The target is an ACT domain-containing protein from Novosphingopyxis, and the binder is a nanobody; residues are numbered sequentially along each chain.

Target sequence: MSIQNIRIEFAFAEGALRRLLGVIEARGWAIHSMQMGSDGDRSIMTLSLGPRDGTRKIETLIRQVSRVYGVISAQHIDGATSFIREIPRAAAG

Starting binder sequence: QVQLQESGGGLVQAGGSLRLSCAASGSISSDDMVTWYRQAPGKQREWVATMFSEKFIQYASSVEGRFTLSRDNAKNTVYLQMNSLKPEDTAVYYCNLDTDDDEYWGQGTQVTVSS

The two are predicted to dock like this:
Amino acid sequence: MSIQNIRIEFAFAEGALRRLLGVIEARGWAIHSMQMGSDGDRSIMTLSLGPRDGTRKIETLIRQVSRVYGVISAQHIDGATSFIREIPRAAAG
Amino acid sequence: QVQLQESGGGLVQAGGSLRLSCAASGSISSDDMVTWYRQAPGKQREWVATMFSEKFIQYASSVEGRFTLSRDNAKNTVYLQMNSLKPEDTAVYYCNLDTDDDEYWGQGTQVTVSS
Repeated sequence: MSIQNIRIEFAFAEGALRRLLGVIEARGWAIHSMQMGSDGDRSIMTLSLGPRDGTRKIETLIRQVSRVYGVISAQHIDGATSFIREIPRAAAG
Repeated sequence: QVQLQESGGGLVQAGGSLRLSCAASGSISSDDMVTWYRQAPGKQREWVATMFSEKFIQYASSVEGRFTLSRDNAKNTVYLQMNSLKPEDTAVYYCNLDTDDDEYWGQGTQVTVSS
């Protein structure tokens, strides 16, 4: 069972942390460590995860956490996989 | 390739109810996650509810207590029961299915709540 490290950047949004942890555990990942801090208006969370069984793919988890409301990006630190939620440029403007 | 079809939208008076359906062309596994989002004109897409599993469902606070997610695995369909509807619930509602292999979106169903 290998440890996988991920980094999630998210804006303050109702229930975002709770939903992120829900996604991680519901997809069968054990949280070995978690650190979270602020960078301006954003929160950055780094997690060390182990799969509960040998069939779990970290790429799938990255996609799923990136869909949580308020998530800006999610990255697999030990690999090249990352996802950024699409935000309309006009709305961001 | 899985295709999703939302249905059940329409026009309803405030205080009324609608049930949205999200039907998948293939089997929905117990590990698949289903999310409903909504988008009103001129606004950003808003999270409504996610079913992580049969026992683990989360709702946005704006809908908690009024909306209920459920699943019928025999029909490969997820339902969003919407009660006590308000004009601010007016939006296009989108179903998202996230599987181990890929992510799928429906095309949306319009819900319009008149006062």

Every structure and every change in binding described here is computed, not measured in a laboratory.

## Candidate 1: positions 33 and 103

Binding is evaluated for p.Met33Leu together with p.Glu103Lys, which by prediction neither helps nor hurts, so the parent sequence stands. Met33 lies in the binder's CDR1 and Glu103 in its CDR3. The model cannot settle how either the parent or the candidate sits on the target, so there are no contacts from which to explain the result.

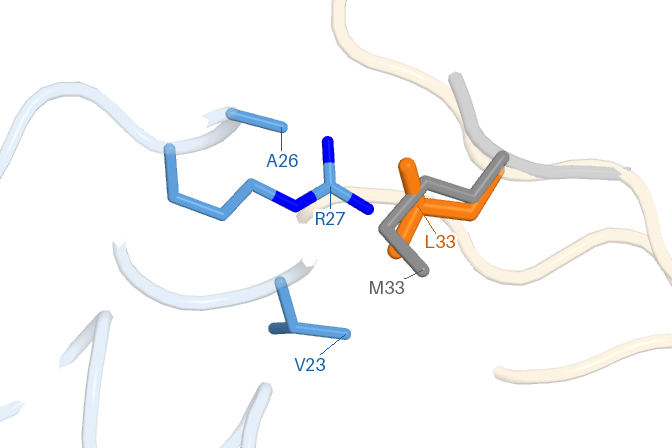
Close-up of p.Met33Leu, with the old side chain in gray, the new one in orange and the target's Val23, Ala26 and Arg27 in blue. Here and below, any dashes link polar atoms that lie close in one sampled model; the discussion ignores those that don't recur across predictions.

## Candidate 2: position 33

The mutation p.Met33Ser yields a binder that, compared to the parent sequence, is predicted to grip the target less firmly, and it is not kept. Serine is smaller and more polar than methionine, so lost nonpolar surface may be the cause. With no reliable placement of the binder before or after, that remains a guess.

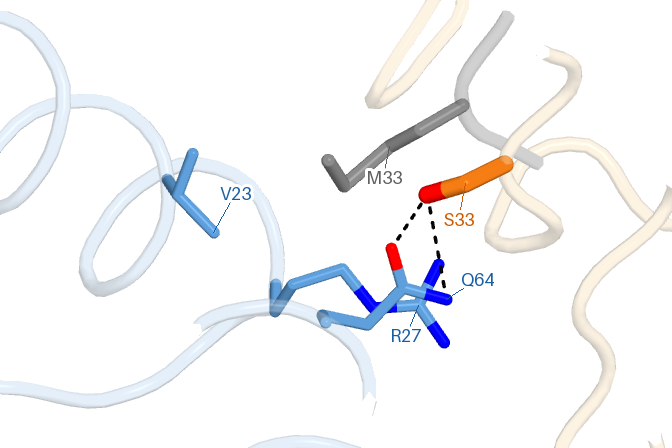
Close-up of p.Met33Ser, with the target's Val23, Arg27 and Gln64.

## Candidate 3: positions 98 and 103

In the event of p.Asp98Gln with p.Glu103Tyr, both in CDR3, predicted affinity for the target stays put, and the parent sequence is unchanged. The pair removes two negative charges and adds an aromatic ring. Neither version has a dependable pose, so the contacts cannot say whether these changes are neutral or offset one another.

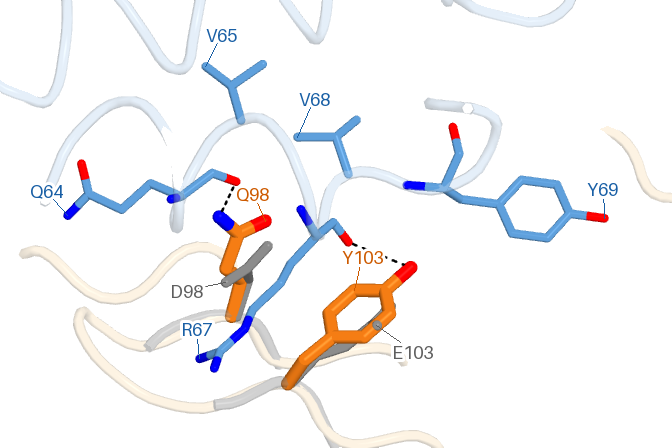
Close-up of p.Asp98Gln and p.Glu103Tyr, with the target's Gln64, Val65, Arg67, Val68 and Tyr69.

## Candidate 4: position 33

The p.Met33Glu change seems to do nothing to predicted binding, and the parent sequence remains as it was. A flexible, nonpolar side chain in CDR1 becomes a negatively charged one. That is a drastic swap, yet the model still finds no trustworthy arrangement of the two proteins, so the result says little about what the target prefers here.

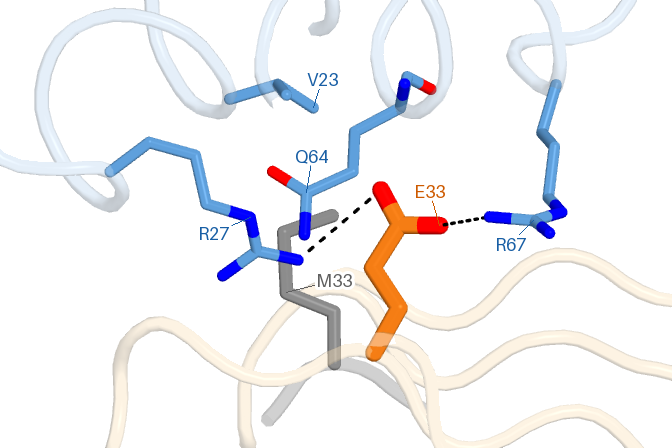
Close-up of p.Met33Glu, with the target's Val23, Arg27, Gln64 and Arg67.

## Candidate 5: position 56

Binding is evaluated for p.Phe56Leu, a CDR2 mutation, which is predicted neither to help nor to hurt; the parent sequence carries on. Leucine keeps the nonpolar character of phenylalanine but gives up the aromatic ring. Again the pose is unresolved on both sides of the comparison, and no contact accounts for the outcome.

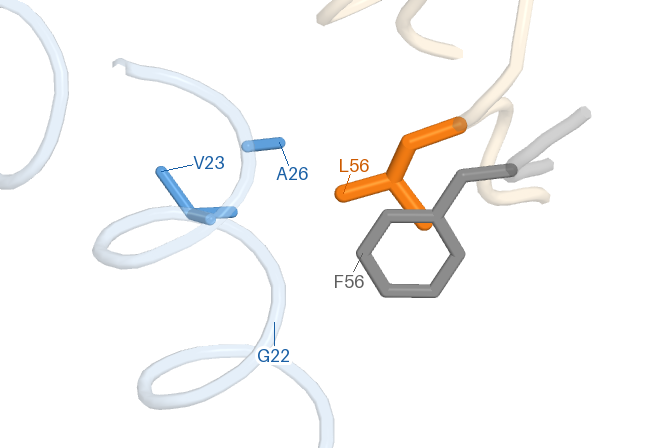
Close-up of p.Phe56Leu, with the target's Gly22, Val23 and Ala26.

## Candidate 6: positions 55 and 58

Together, p.Lys55Asp and p.Gln58Phe yield a binder that, compared to the parent sequence, is predicted to grip the target much more firmly. Both CDR2 mutations are carried forward. The model now places the binder, with Phe58 resting against the target's Arg18, while Asp55 makes no lasting contact. A broad aromatic ring can pack well on an arginine side chain, which may explain part of the gain. Because the mutations arrive together, the share owed to each is unknown.

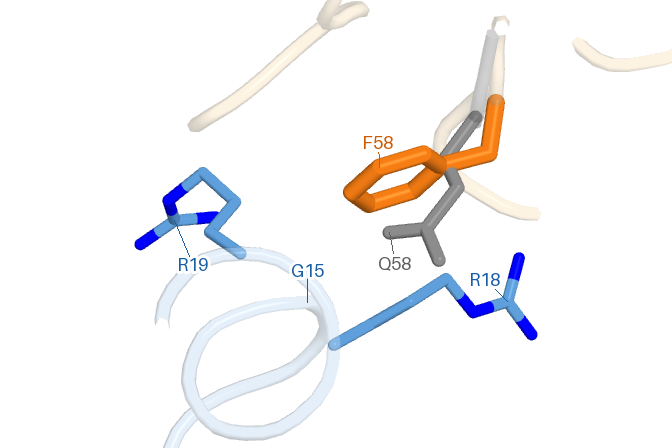
Close-up of p.Gln58Phe, with the target's Gly15, Arg18 and Arg19.

## Candidate 7: position 33

In the event of p.Met33Glu, now tried in the new parent sequence, affinity for the target will probably fall sharply, and the mutation is dropped. Met33 packs against the target's Val23. Glu33 keeps only a faint touch on Val23 and Arg27. A charged side chain is probably a poor partner for nonpolar valine, and the nearby arginine does not appear to compensate.

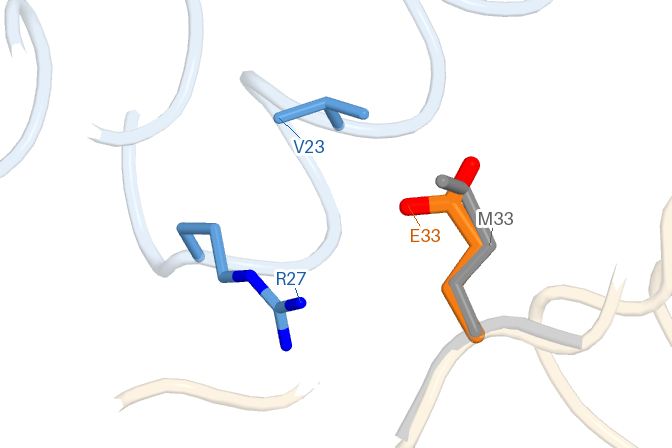
Close-up of p.Met33Glu in the newer parent sequence, with the target's Val23 and Arg27.

## Candidate 8: positions 99 and 100

The p.Thr99Phe and p.Asp100Glu changes, made together in CDR3, seem to hurt predicted binding, and neither is kept. In the parent, the backbone of Thr99 hydrogen-bonds to the target's Arg67, and Asp100 hydrogen-bonds to Gln64. Phe99 holds backbone bonds to both Arg27 and Arg67, while residue 100 now reaches Gln64 through its backbone. The extra bond at 99 does not rescue the candidate, and the contacts do not show which mutation is at fault.

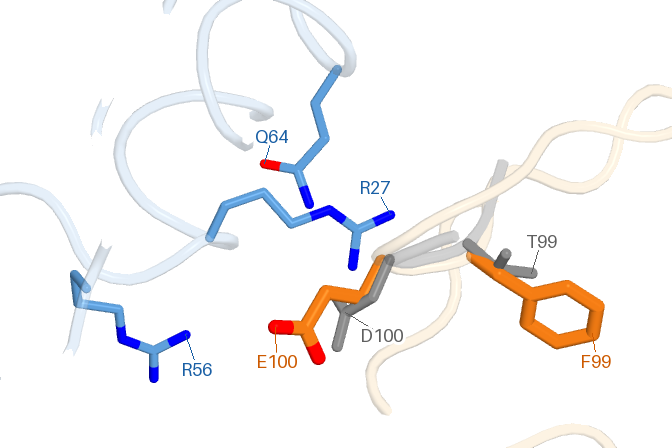
Close-up of p.Thr99Phe and p.Asp100Glu, with the target's Arg27, Arg56 and Gln64.

## Candidate 9: position 99

Binding is evaluated for p.Thr99Gln, which is predicted to hurt it badly, so the parent sequence stays. Thr99 meets the target's Arg67 through its backbone, a bond that any residue could in principle make. With glutamine, however, the model loses its confident placement altogether. The larger side chain may disturb the loop, though the lost pose leaves this untested.

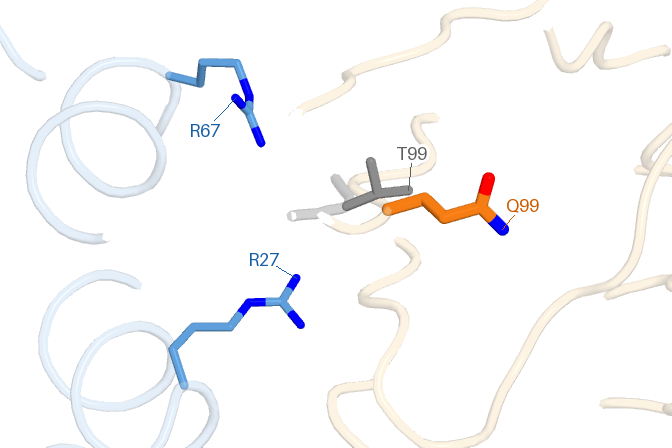
Close-up of p.Thr99Gln, with the target's Arg27 and Arg67.

## Candidate 10: positions 99 and 100

The pair p.Thr99Tyr and p.Asp100Gly yields a binder that, compared to the parent sequence, is predicted to grip the target far less firmly, and it is set aside. The parent's backbone bond from Thr99 to Arg67 and its bond from Asp100 to Gln64 can no longer be relied on, because the pose itself is lost. Glycine has no side chain with which to replace aspartate's contact, but the bulkier Tyr99 could be equally responsible.

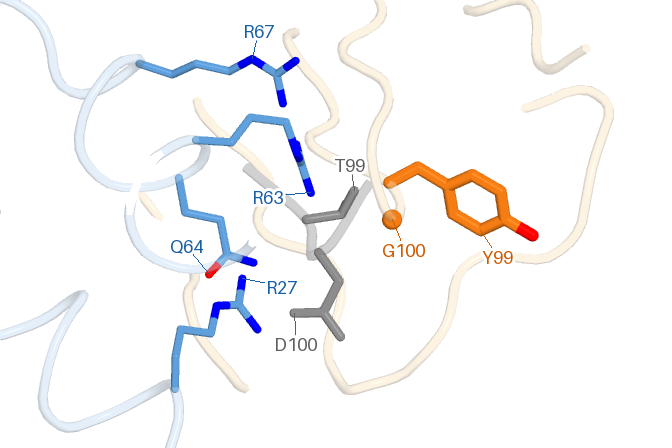
Close-up of p.Thr99Tyr and p.Asp100Gly, with the target's Arg27, Arg63, Gln64 and Arg67.

## Candidate 11: position 103

In the event of p.Glu103Asn, affinity for the target will probably increase, and the mutation joins the parent sequence. Both Glu103 and Asn103 pack against the target's Arg67, so the contact at this position does not explain the gain. Elsewhere, the binder's Trp105 now packs on the target's Tyr69, and this added aromatic contact may contribute.

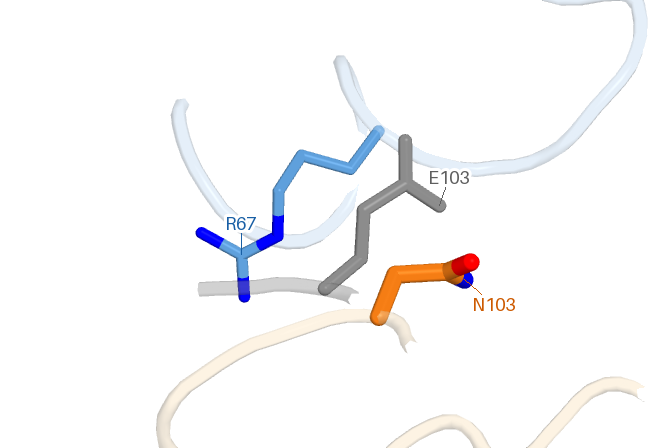
Close-up of p.Glu103Asn, with the target's Arg67.

## Candidate 12: position 103

The p.Asn103Lys change seems to hurt predicted binding, and asparagine is retained. Lys103 still packs on the target's Arg67 and even adds a hydrogen bond to that residue's backbone. Lysine and arginine are both positively charged, however, so repulsion between them probably outweighs the additional bond.

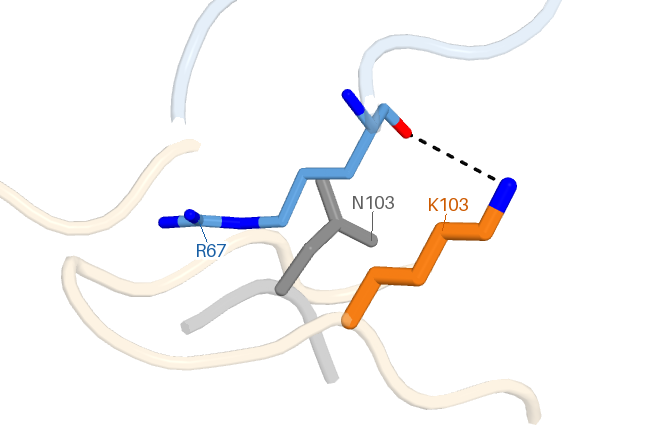
Close-up of p.Asn103Lys, with the target's Arg67.

## Candidate 13: position 99

Binding is evaluated for p.Thr99Ile, which is predicted to hurt it, and the parent sequence is kept. The backbone of Thr99 now hydrogen-bonds to the target's Arg27; Ile99 makes only slight contact there. The neighboring Asp100 also loses its salt bridge with Arg27. Losing this pairing of opposite charges is a likely contributor to the weaker result.

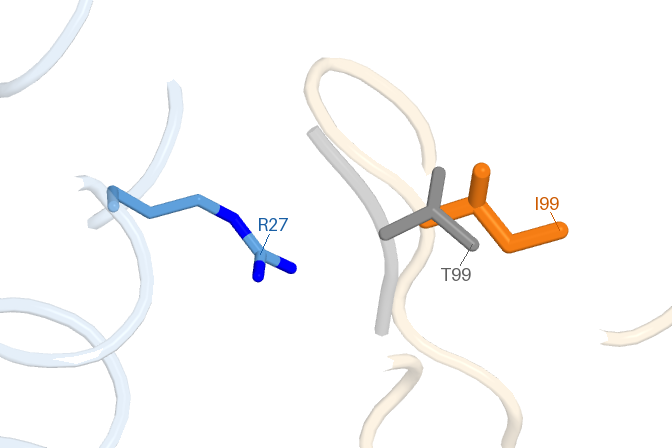
Close-up of p.Thr99Ile, with the target's Arg27.

## Candidate 14: position 58

The mutation p.Phe58Lys yields a binder that, compared to the parent sequence, is predicted to grip the target far less firmly, so Phe58 stays. Both side chains pack against the target's Arg18, but the whole binder shifts when lysine is present. Lysine brings a positive charge toward an arginine and lacks an aromatic ring, either of which could make it the poorer partner.

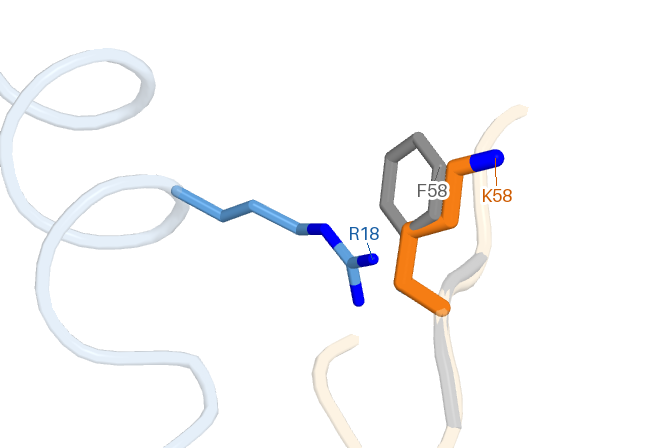
Close-up of p.Phe58Lys, with the target's Arg18.

## Candidate 15: position 98

In the event of p.Asp98Asn, affinity for the target will probably increase, and the mutation is carried forward. Asp98 forms both a backbone hydrogen bond and a salt bridge with the target's Arg27. Asn98 keeps the backbone bond and replaces the salt bridge with a hydrogen bond. Elsewhere, Phe52 gains packing on Val23, Phe58 on Arg19, and Asn103 a hydrogen bond to the backbone of Arg67. These wider contacts may repay the lost charge pairing.

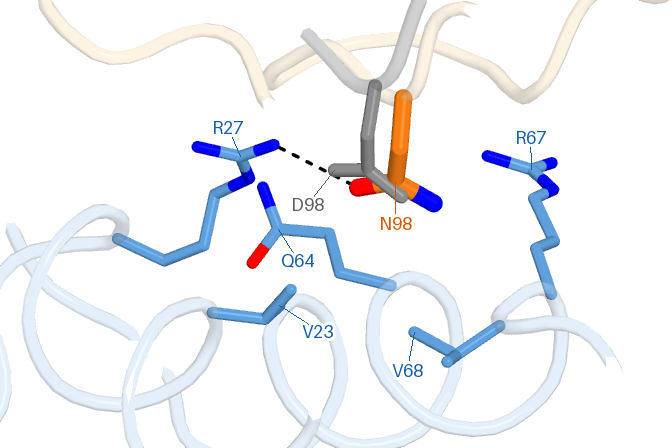
Close-up of p.Asp98Asn, with the target's Val23, Arg27, Gln64, Arg67 and Val68.

## Candidate 16: positions 56 and 98

The p.Phe56Ser and p.Asn98Asp changes, tested together, seem to hurt predicted binding, and neither is adopted. Residue 56 has no lasting contact in either version. Asp98 regains its salt bridge with the target's Arg27, and Phe52 gains packing on Arg18. Against that, Phe58 loses Arg19, while Asp101 and Asn103 lose their hydrogen bonds to Arg67. The lost contacts may outweigh the restored charge pairing, but the two mutations are not separated.

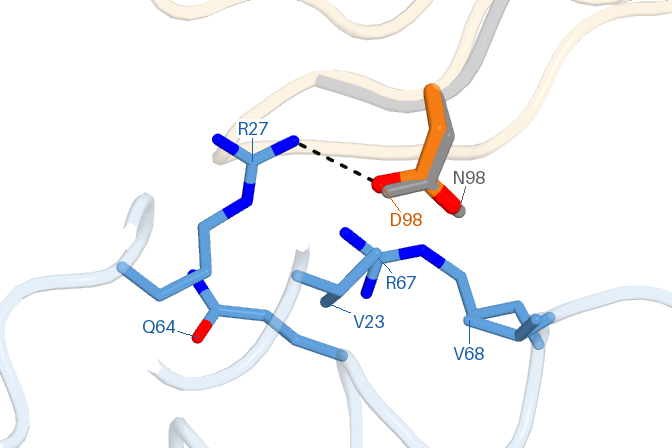
Close-up of p.Asn98Asp, with the target's Val23, Arg27, Gln64, Arg67 and Val68.

## Candidate 17: position 33

Binding is evaluated for p.Met33Ile, which is predicted to hurt it, and the parent sequence is unchanged. Met33 packs on the target's Arg19 and Val23, whereas Ile33 keeps only Val23. Phe58 also loses its packing on Arg19, and Thr99 its backbone bond to Arg27. Isoleucine is nonpolar too, but its shorter, branched side chain may not cover the same surface.

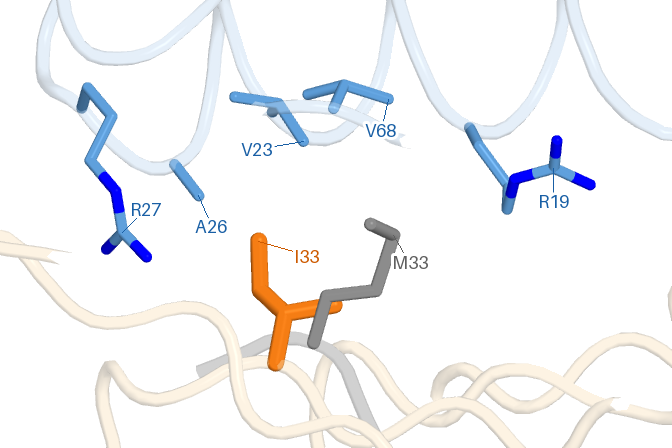
Close-up of p.Met33Ile, with the target's Arg19, Val23, Ala26, Arg27 and Val68.

## The final design

The best design is the parent sequence as it stands after candidate 15, carrying p.Lys55Asp, p.Gln58Phe, p.Asp98Asn and p.Glu103Asn. It is predicted to bind far better than the starting binder, and its modelled pose is confident.

Final binder sequence: QVQLQESGGGLVQAGGSLRLSCAASGSISSDDMVTWYRQAPGKQREWVATMFSEDFIFYASSVEGRFTLSRDNAKNTVYLQMNSLKPEDTAVYYCNLNTDDDNYWGQGTQVTVSS

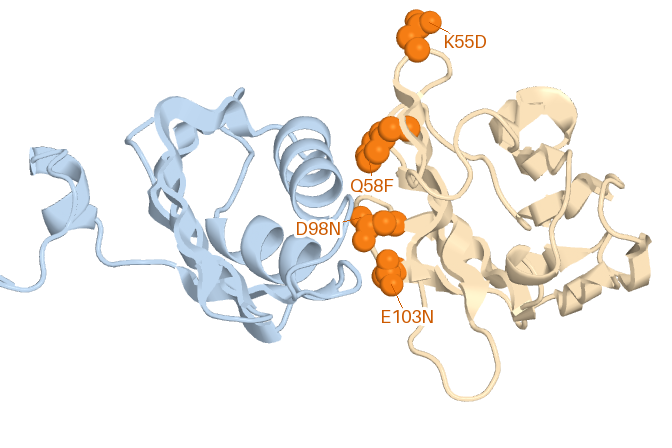
The whole final complex, with the target in pale blue, the binder in pale orange and the side chains that differ from the starting binder shown as orange spheres.

## What this target wants from a binder

The target presents a face rich in arginine, with Arg18, Arg19, Arg27 and Arg67 around a small nonpolar patch at Val23. The predictions favor nonpolar and aromatic side chains across Arg18, Arg19 and Val23, supplied by Met33, Phe52 and Phe58, with Trp47 alongside. At position 33, methionine is preferred to glutamate and isoleucine once the pose is settled; the earlier tests there are less informative. At position 58, phenylalanine is strongly preferred to lysine, though its first gain came with p.Lys55Asp.

In CDR3, the predictions favor polar or acidic partners for the arginines. Asp100 and Asp102 form salt bridges with Arg27 and Arg67, but more negative charge is not always better: asparagine outperforms aspartate at 98 and glutamate at 103. Thr99 is best left alone, since every replacement tried there is predicted to weaken binding, although two of them were paired with changes at Asp100. Above all, the predictions advise against placing lysine beside Arg18 or Arg67, or a charge against Val23.